User: The target is a bacterial DUF1284 domain-containing protein.

Target sequence: MIAIKPHHFVDILTALGEGHVEFQPHAYGHALHCVAEAILRDGNALLRMELGADDICQPCCHNLDGSCNDTIDTSFRPEAPKSKREWNLLIDRRWCERLGLAQDDCLTAREFCLRLRESSEDISDIYREMPRAGVLERQAKLQKGISLFLAKTAPVP

Starting minibinder: GPKITKEFYEIMMRLIPTIRKRYGEKKGKEALELLENAIKEGKTDIEAWRLFFKKFPKIMYFLWYPV

The two are predicted to dock like this:
């Protein structure tokens, strides 16, 4: 069972839609590459919704006692919270509300992706502090990633 | 079709110094040249955005998708 922030799963699918089939270790030491590989390999992977530090965040150098101490660049999102922790909580709460999910809810990666397919036609309200062109590109890549993931993980008859 | 908007230009011009400071003068120069060429070629905001992600995927992913 993988503890994961909602936006981390969304970002893995978006990267898949960008053409990323391999993820590399990050200088922060977080486990995105390990978690992404596990999810992309197995559509039946059981996910637990975690709005705090998840399995990706646990080994990150910015994870201080379960809280991220990093900041985001405000160059193109000046109305967003400056702390990455507060920004991620805001985004994750917006996704939870849209998807009907809450802290500790469990579902498979495919079940999460199917909910996203029904709820990702217009993601502008999730990312309303971000530049419109970037949000439209994120939306297109997420939709492509959803399709690729569902095709890749489809049950064999 | 529609060209790069004032809003998009101003956002990307603010991003270039951040790229230069964090990732070096060469990357900053490349980012400025990419924006200038996109304007000369009559690109839209979305087309220019795609070019930035294609040219600088590591930088743009880090700035755009903070983990």
């Amino acid at each position: 069972m993988i503890a994961i922030k909602p936006h981390h799963f969304v970002d893995i699918l978006t990267a898949l839609g960008e053409g990323h089939v391999e993820f590399q270790p990050h200088a922060y030491g977080h486990a995105l590459h390990c978690v992404a590989e596990a999810i992309l390999r197995d559509g039946n992977a059981l996910l637990r919704m975690e709005l705090g530090a998840d399995d990706i965040c646990q080994p990150c150098c910015h994870n201080l006692d379960g809280s991220c101490n990093d900041t985001i660049d405000t160059s193109f999102r000046p109305e967003a919270p400056k702390s990455k922790r507060e920004w991620n909580l805001l985004i994750d709460r917006r996704w939870c509300e849209r998807l009907g999910l809450a802290q500790d809810d469990c579902l498979t990666a495919r079940e999460f992706c199917l909910r996203l397919r029904e709820s990702s036609e217009d993601i502008s309200d999730i990312y309303r502090e971000m530049p419109r062109a970037g949000v439209l590109e994120r939306q297109a890549k997420l939709q492509k990633g959803i399709s690729l993931f569902l095709a890749k993980t489809a049950p064999v008859p | 079709g529609p060209k790069i908007t004032k809003e998009f230009y101003e956002i990307m011009m603010r991003l270039i110094p951040t790229i230069r400071k964090r990732y070096g003068e060469k990357k900053g120069k490349e980012a400025l040249e990419l924006l200038e060429n996109a304007i000369k070629e009559g690109k839209t905001d979305i087309e220019a955005w795609r070019l930035f992600f294609k040219k600088f995927p590591k930088i743009m992913y880090f700035l755009w998708y903070p983990v």

Expert: Every structure and change in binding described here is predicted, not measured.

User: The binder's Trp64 rests against target Phe76, Met130 and Pro131, and its backbone hydrogen-bonds to target Arg138. Is tryptophan 64 to isoleucine bad news for binding?

Expert: Neither good nor bad, by prediction, so the starting design remains the current lead. Isoleucine keeps only target Met130 and the backbone bond, suggesting that tryptophan's bulk adds little.

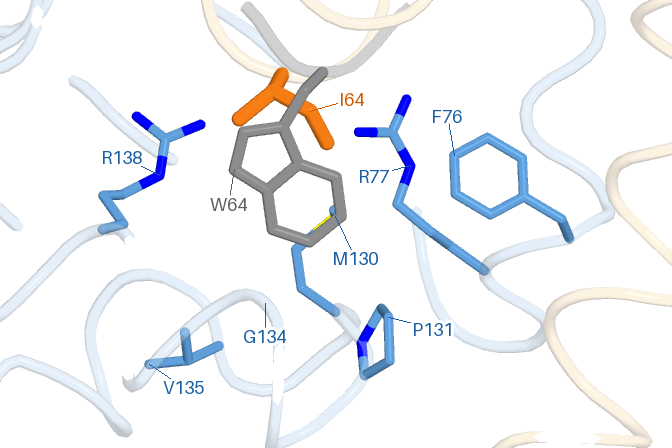
Tryptophan 64 to isoleucine, with the old side chain gray, the new one orange, and target residues including Phe76, Met130 and Arg138 blue. In every panel, a dashed line is a polar contact in that particular model; the text follows the consensus of the predictions, so the two can differ.

User: Binder Phe53 grazes target Glu18. Does phenylalanine 53 to alanine keep, gain or lose binding?

Expert: It is expected to keep it, and the lead stands. Alanine has no steady target contact, while binder Trp64 picks up target Tyr127 and Val135. The lost ring seems peripheral to the interface.

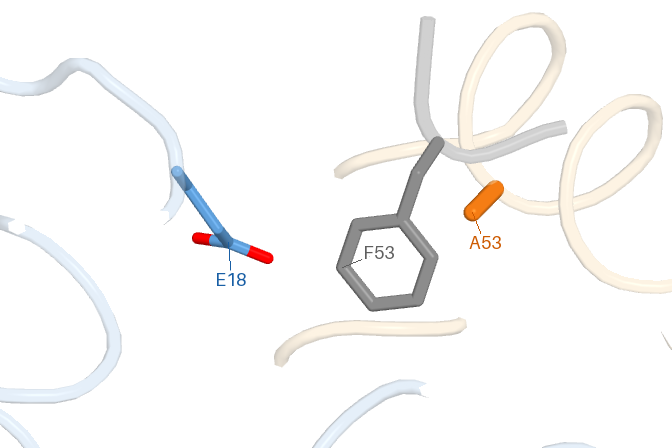
Phenylalanine 53 to alanine, with target Glu18.

User: Back at the tryptophan beside target Phe76, Met130 and Pro131, is tryptophan 64 to aspartate stronger or weaker?

Expert: Neither; predicted binding is about equal, and the lead is unchanged. The mutant cannot be placed reliably, so its tolerance of a charge is unexplained.

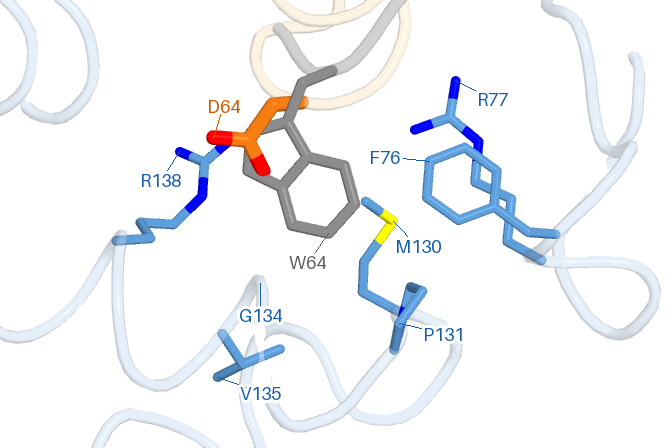
Tryptophan 64 to aspartate, with target Phe76, Met130 and Arg138.

User: Binder Asp45 just brushes target Ala133. Is aspartate 45 to leucine bad news?

Expert: Yes, predicted binding is weaker, so it is dropped. The pose is uncertain, and contacts offer no explanation.

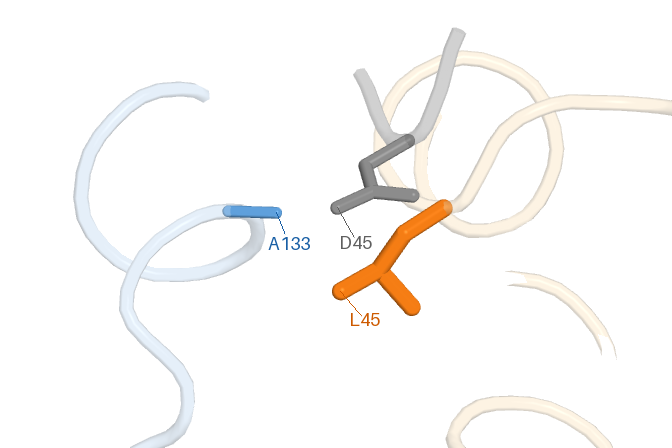
Aspartate 45 to leucine, with target Ala133.

User: Binder Ile46, in helix 3, lies against target Ala133, Leu136 and Glu137. Does isoleucine 46 to valine keep, gain or lose binding?

Expert: It is predicted to keep it, without replacing the lead. The shorter valine gives up only target Leu136, apparently a dispensable contact.

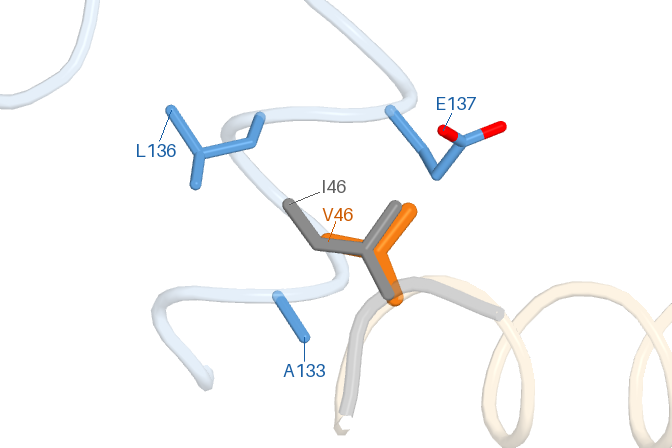
Isoleucine 46 to valine, with target Ala133, Leu136 and Glu137.

User: Binder Phe62, in helix 4, skims target Tyr28. Is phenylalanine 62 to lysine stronger or weaker?

Expert: About equal in the prediction, so the lead stays. No dependable pose shows what the lysine does.

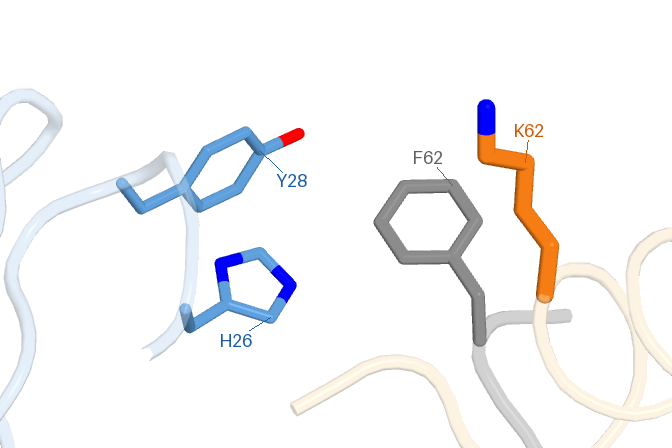
Phenylalanine 62 to lysine, with target His26 and Tyr28.

User: Binder Arg50, in helix 3, forms a salt bridge with target Glu137. Is arginine 50 to glutamate bad news?

Expert: Yes, computed binding falls, and arginine stays. The new pose is uncertain, but the mutation plausibly replaces attraction with repulsion between negative charges.

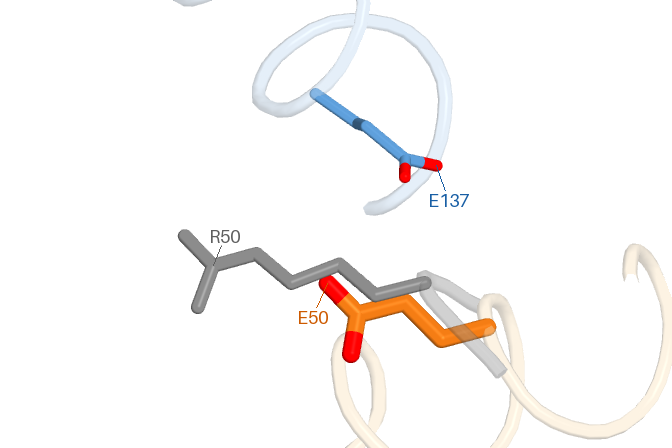
Arginine 50 to glutamate, with target Glu137.

User: Binder Ile11, in helix 1, touches target Pro131. Does isoleucine 11 to phenylalanine keep, gain or lose binding?

Expert: It is expected to gain, and becomes the current lead. The ring reaches target Phe76 and Met130 as well as Pro131, probably covering this nonpolar patch more fully. Hydrogen bonds also appear from binder Arg14 to the target's Phe76 backbone and from binder Tyr65 to target Glu18.

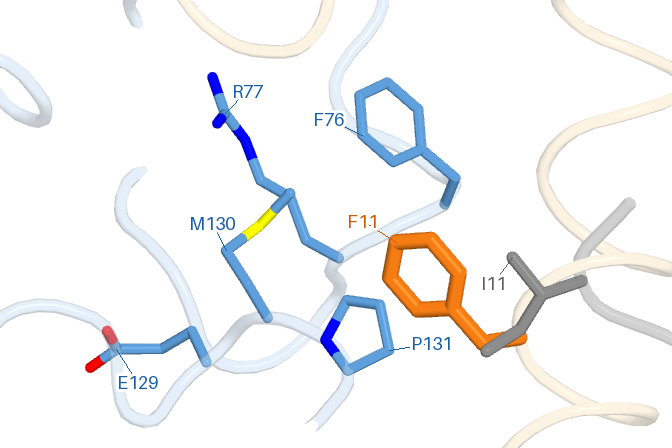
Isoleucine 11 to phenylalanine, with target Phe76, Met130 and Pro131.

User: In this lead, binder Trp64 contacts target Met130, Gly134, Val135 and Arg138. Is tryptophan 64 to phenylalanine stronger or weaker?

Expert: Stronger, as modelled, and it joins Phe11 in the current lead. The smaller ring sits against target Phe76 and Met130, perhaps fitting better beside binder Phe11, and the backbone bond to target Arg138 survives. Binder Pro66 gains target Lys84, while binder Tyr65 loses its bond to target Glu18.

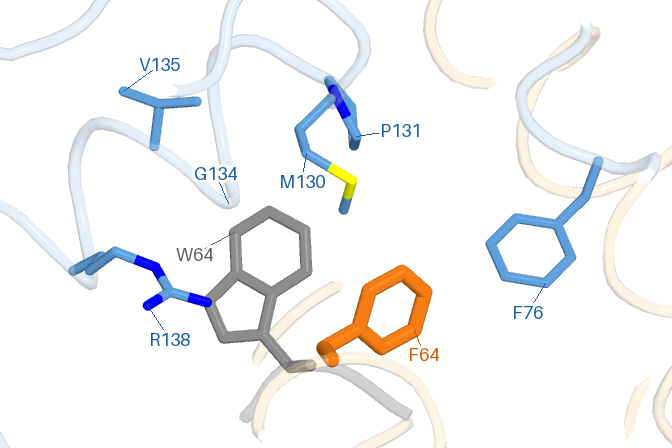
Tryptophan 64 to phenylalanine, with target Phe76, Met130 and Arg138.

User: Binder Lys21, in helix 1, scarcely reaches target Asp73. Is lysine 21 to isoleucine bad news?

Expert: No, it is good news for predicted binding, and is carried into the current lead. Isoleucine has no steady target contact, so the benefit may be indirect. Neighboring binder Arg22 gains a hydrogen bond to target Tyr28, though binder Val67 loses its backbone bond to target Lys84.

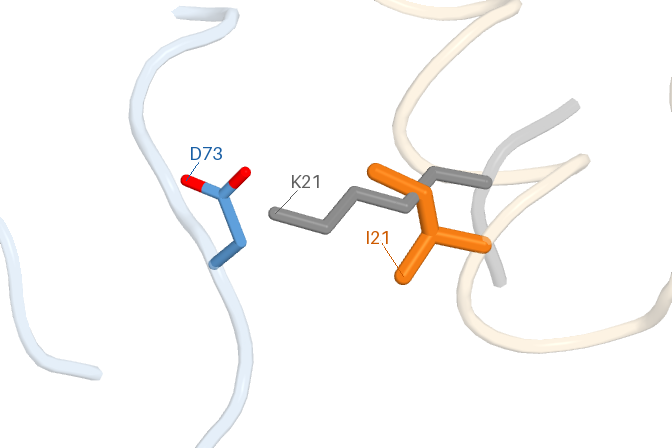
Lysine 21 to isoleucine, with target Asp73.

User: Binder Phe11 now meets target Phe76, Arg77, Met130 and Pro131. Does reverting phenylalanine 11 to isoleucine keep, gain or lose binding?

Expert: It is expected to lose a great deal, so phenylalanine stays. Isoleucine reaches only target Pro131, and binder Arg14 and Thr18 lose contacts with the loop around target Phe76. The ring probably helps seat helix 1 against that loop.

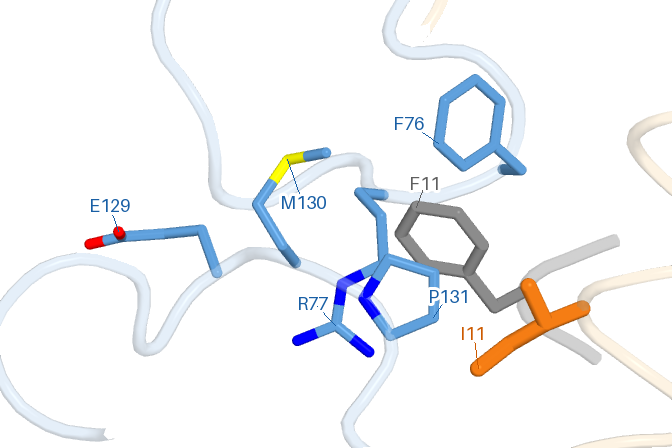
Phenylalanine 11 to isoleucine, with target Phe76, Arg77, Met130 and Pro131.

User: Binder Leu15 leans on target Phe76. Is leucine 15 to tyrosine stronger or weaker?

Expert: Far weaker by prediction, and it is set aside. Tyrosine still touches target Phe76, but binder Ile46, Trp49 and Phe62 lose target Glu137, Met130 and Tyr28, respectively. Its bulk may push the other helices out of position.

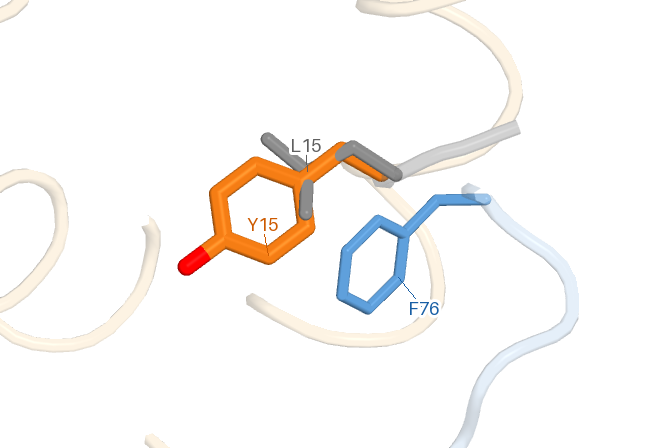
Leucine 15 to tyrosine, with target Phe76.

User: Binder Arg22 hydrogen-bonds to target Tyr28 and forms a salt bridge with target Asp70. Is arginine 22 to valine bad news?

Expert: Yes, modelled binding drops sharply, so arginine stays. Valine makes no lasting target contact, and binder Trp49 loses target Met130. The likely cause is that a short nonpolar side chain can supply neither polar interaction.

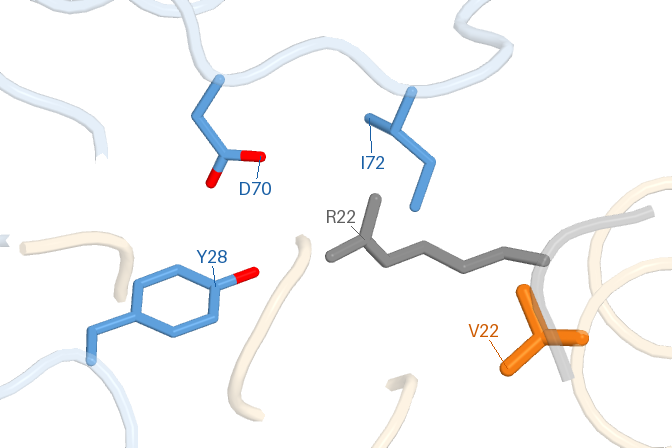
Arginine 22 to valine, with target Tyr28, Asp70 and Ile72.

User: Binder Phe64 nestles against target Phe76 and Met130. Does phenylalanine 64 to glutamine keep, gain or lose binding?

Expert: A large loss is predicted, and the lead holds. Glutamine retains only the backbone bond to target Arg138. New hydrogen bonds form elsewhere, but other contacts with target Tyr28 and Met130 disappear. Lost nonpolar packing probably matters in this lead, although the starting design tolerates aspartate here.

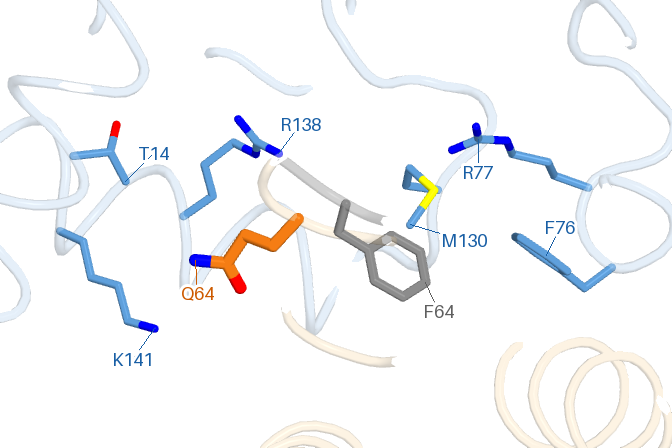
Phenylalanine 64 to glutamine, with target Phe76, Met130 and Arg138.

User: Val67, at the binder's tip, touches target His8 and His30. Is valine 67 to serine stronger or weaker?

Expert: Much weaker, as computed, so valine stays. Serine keeps target His30 but loses His8, while binder Pro66 gains target Asn88. Valine's branched nonpolar side chain probably fills this space better.

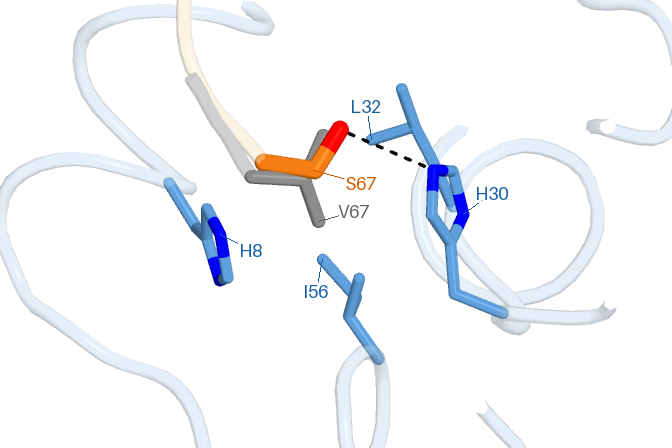
Valine 67 to serine, with target His8 and His30.

User: Returning to the helix 4 ring on target Phe76 and Met130, is phenylalanine 64 to leucine bad news?

Expert: Neither good nor bad for predicted binding, and the lead keeps phenylalanine. Leucine preserves those contacts and the backbone bond, though binder Leu63 slips off target Phe76. An aromatic ring seems unnecessary here.

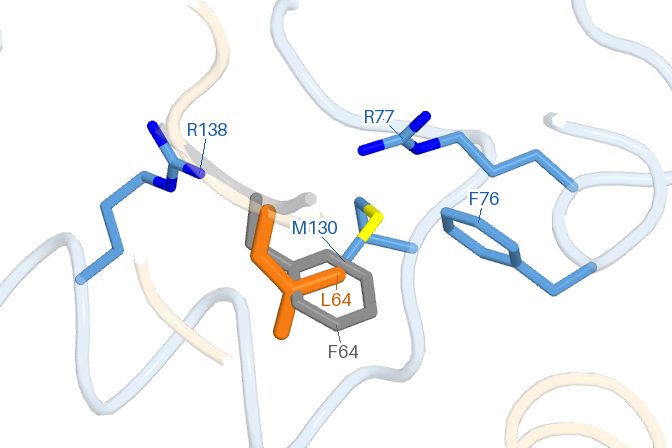
Phenylalanine 64 to leucine, with target Phe76, Met130 and Arg138.

User: Tyr65, in the binder's tail, lies against target Asp11, Thr14 and Arg138. Does tyrosine 65 to aspartate keep, gain or lose binding?

Expert: It is expected to lose heavily, and is not kept. Aspartate instead touches target Ile72 and forms a salt bridge with target Arg77, while binder Phe11 loses target Arg77 and Met130. The new charge pair apparently cannot replace the ring's packing, and target Asp11 may repel the aspartate.

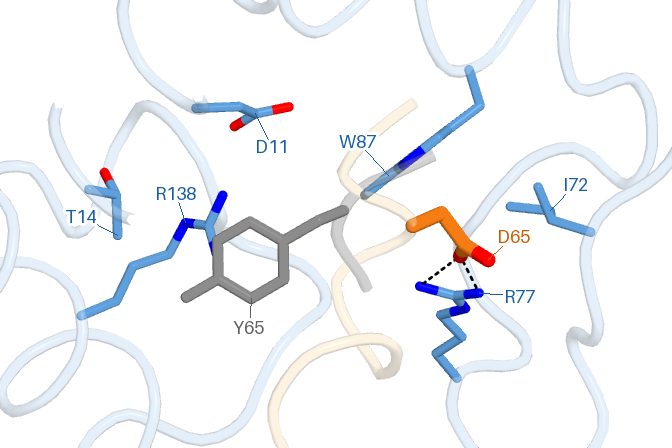
Tyrosine 65 to aspartate, with target Asp11, Thr14, Ile72, Arg77 and Arg138.

User: Binder Trp49, in helix 3, spans target Met130, Pro131, Gly134 and Glu137. Is tryptophan 49 to threonine stronger or weaker?

Expert: Far weaker in the prediction, so tryptophan stays. No reliable pose emerges, but threonine is presumably too small to cover the surface that target Gly134 leaves open.

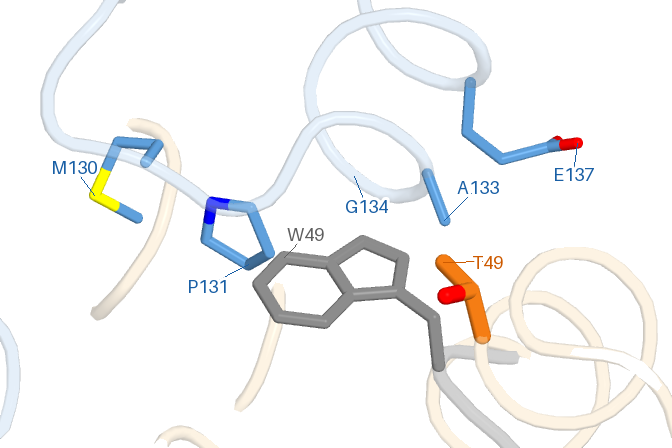
Tryptophan 49 to threonine, with target Met130, Pro131, Gly134 and Glu137.

User: With binder Phe11 against target Phe76, Arg77, Met130 and Pro131, is phenylalanine 11 to glutamate bad news?

Expert: Yes, predicted binding is much weaker, and the lead is unchanged. Glutamate holds only target Pro131, and among other shifts binder Arg22 loses its bond to target Tyr28. A charge probably suits this largely nonpolar patch poorly, even with target Arg77 nearby.

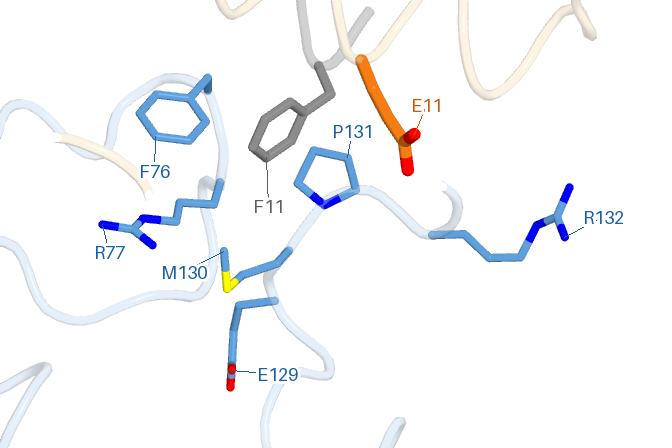
Phenylalanine 11 to glutamate, with target Phe76, Arg77, Met130 and Pro131.

User: Which design is best overall?

Expert: The current lead, combining isoleucine 11 to phenylalanine, lysine 21 to isoleucine and tryptophan 64 to phenylalanine. It is predicted to bind far better than the start, and its interface is modelled with confidence.

Final sequence: GPKITKEFYEFMMRLIPTIRIRYGEKKGKEALELLENAIKEGKTDIEAWRLFFKKFPKIMYFLFYPV

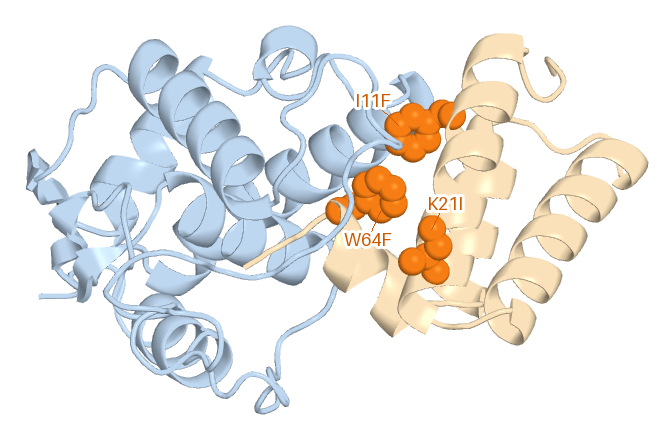
The final complex, with the target pale blue, the binder pale orange and the side chains that differ from the start as orange spheres.

User: What does this target want from a binder?

Expert: The predictions favor well-fitted nonpolar side chains around target Phe76, Met130 and Pro131. On the binder, that means phenylalanine at 11, leucine at 15, broad tryptophan at 49, and phenylalanine or leucine at 64, with its backbone bonded to target Arg138.

Around that core, they favor binder Arg22 facing target Asp70 and Tyr28, and binder Arg50 facing target Glu137. The binder's tail does best with Tyr65 against target Asp11, Thr14 and Arg138, and Val67 against target His8 and His30. Binder Ile21 seems to help indirectly, while positions 46, 53 and 62 tolerate the mutations tried in the starting design.

In the lead, the predictions argue against isoleucine or glutamate at 11, bulky tyrosine at 15, valine at 22, glutamine at 64, and small polar replacements at 49, 65 or 67. In the starting design, they also disfavor leucine at 45 and a reversed charge at 50.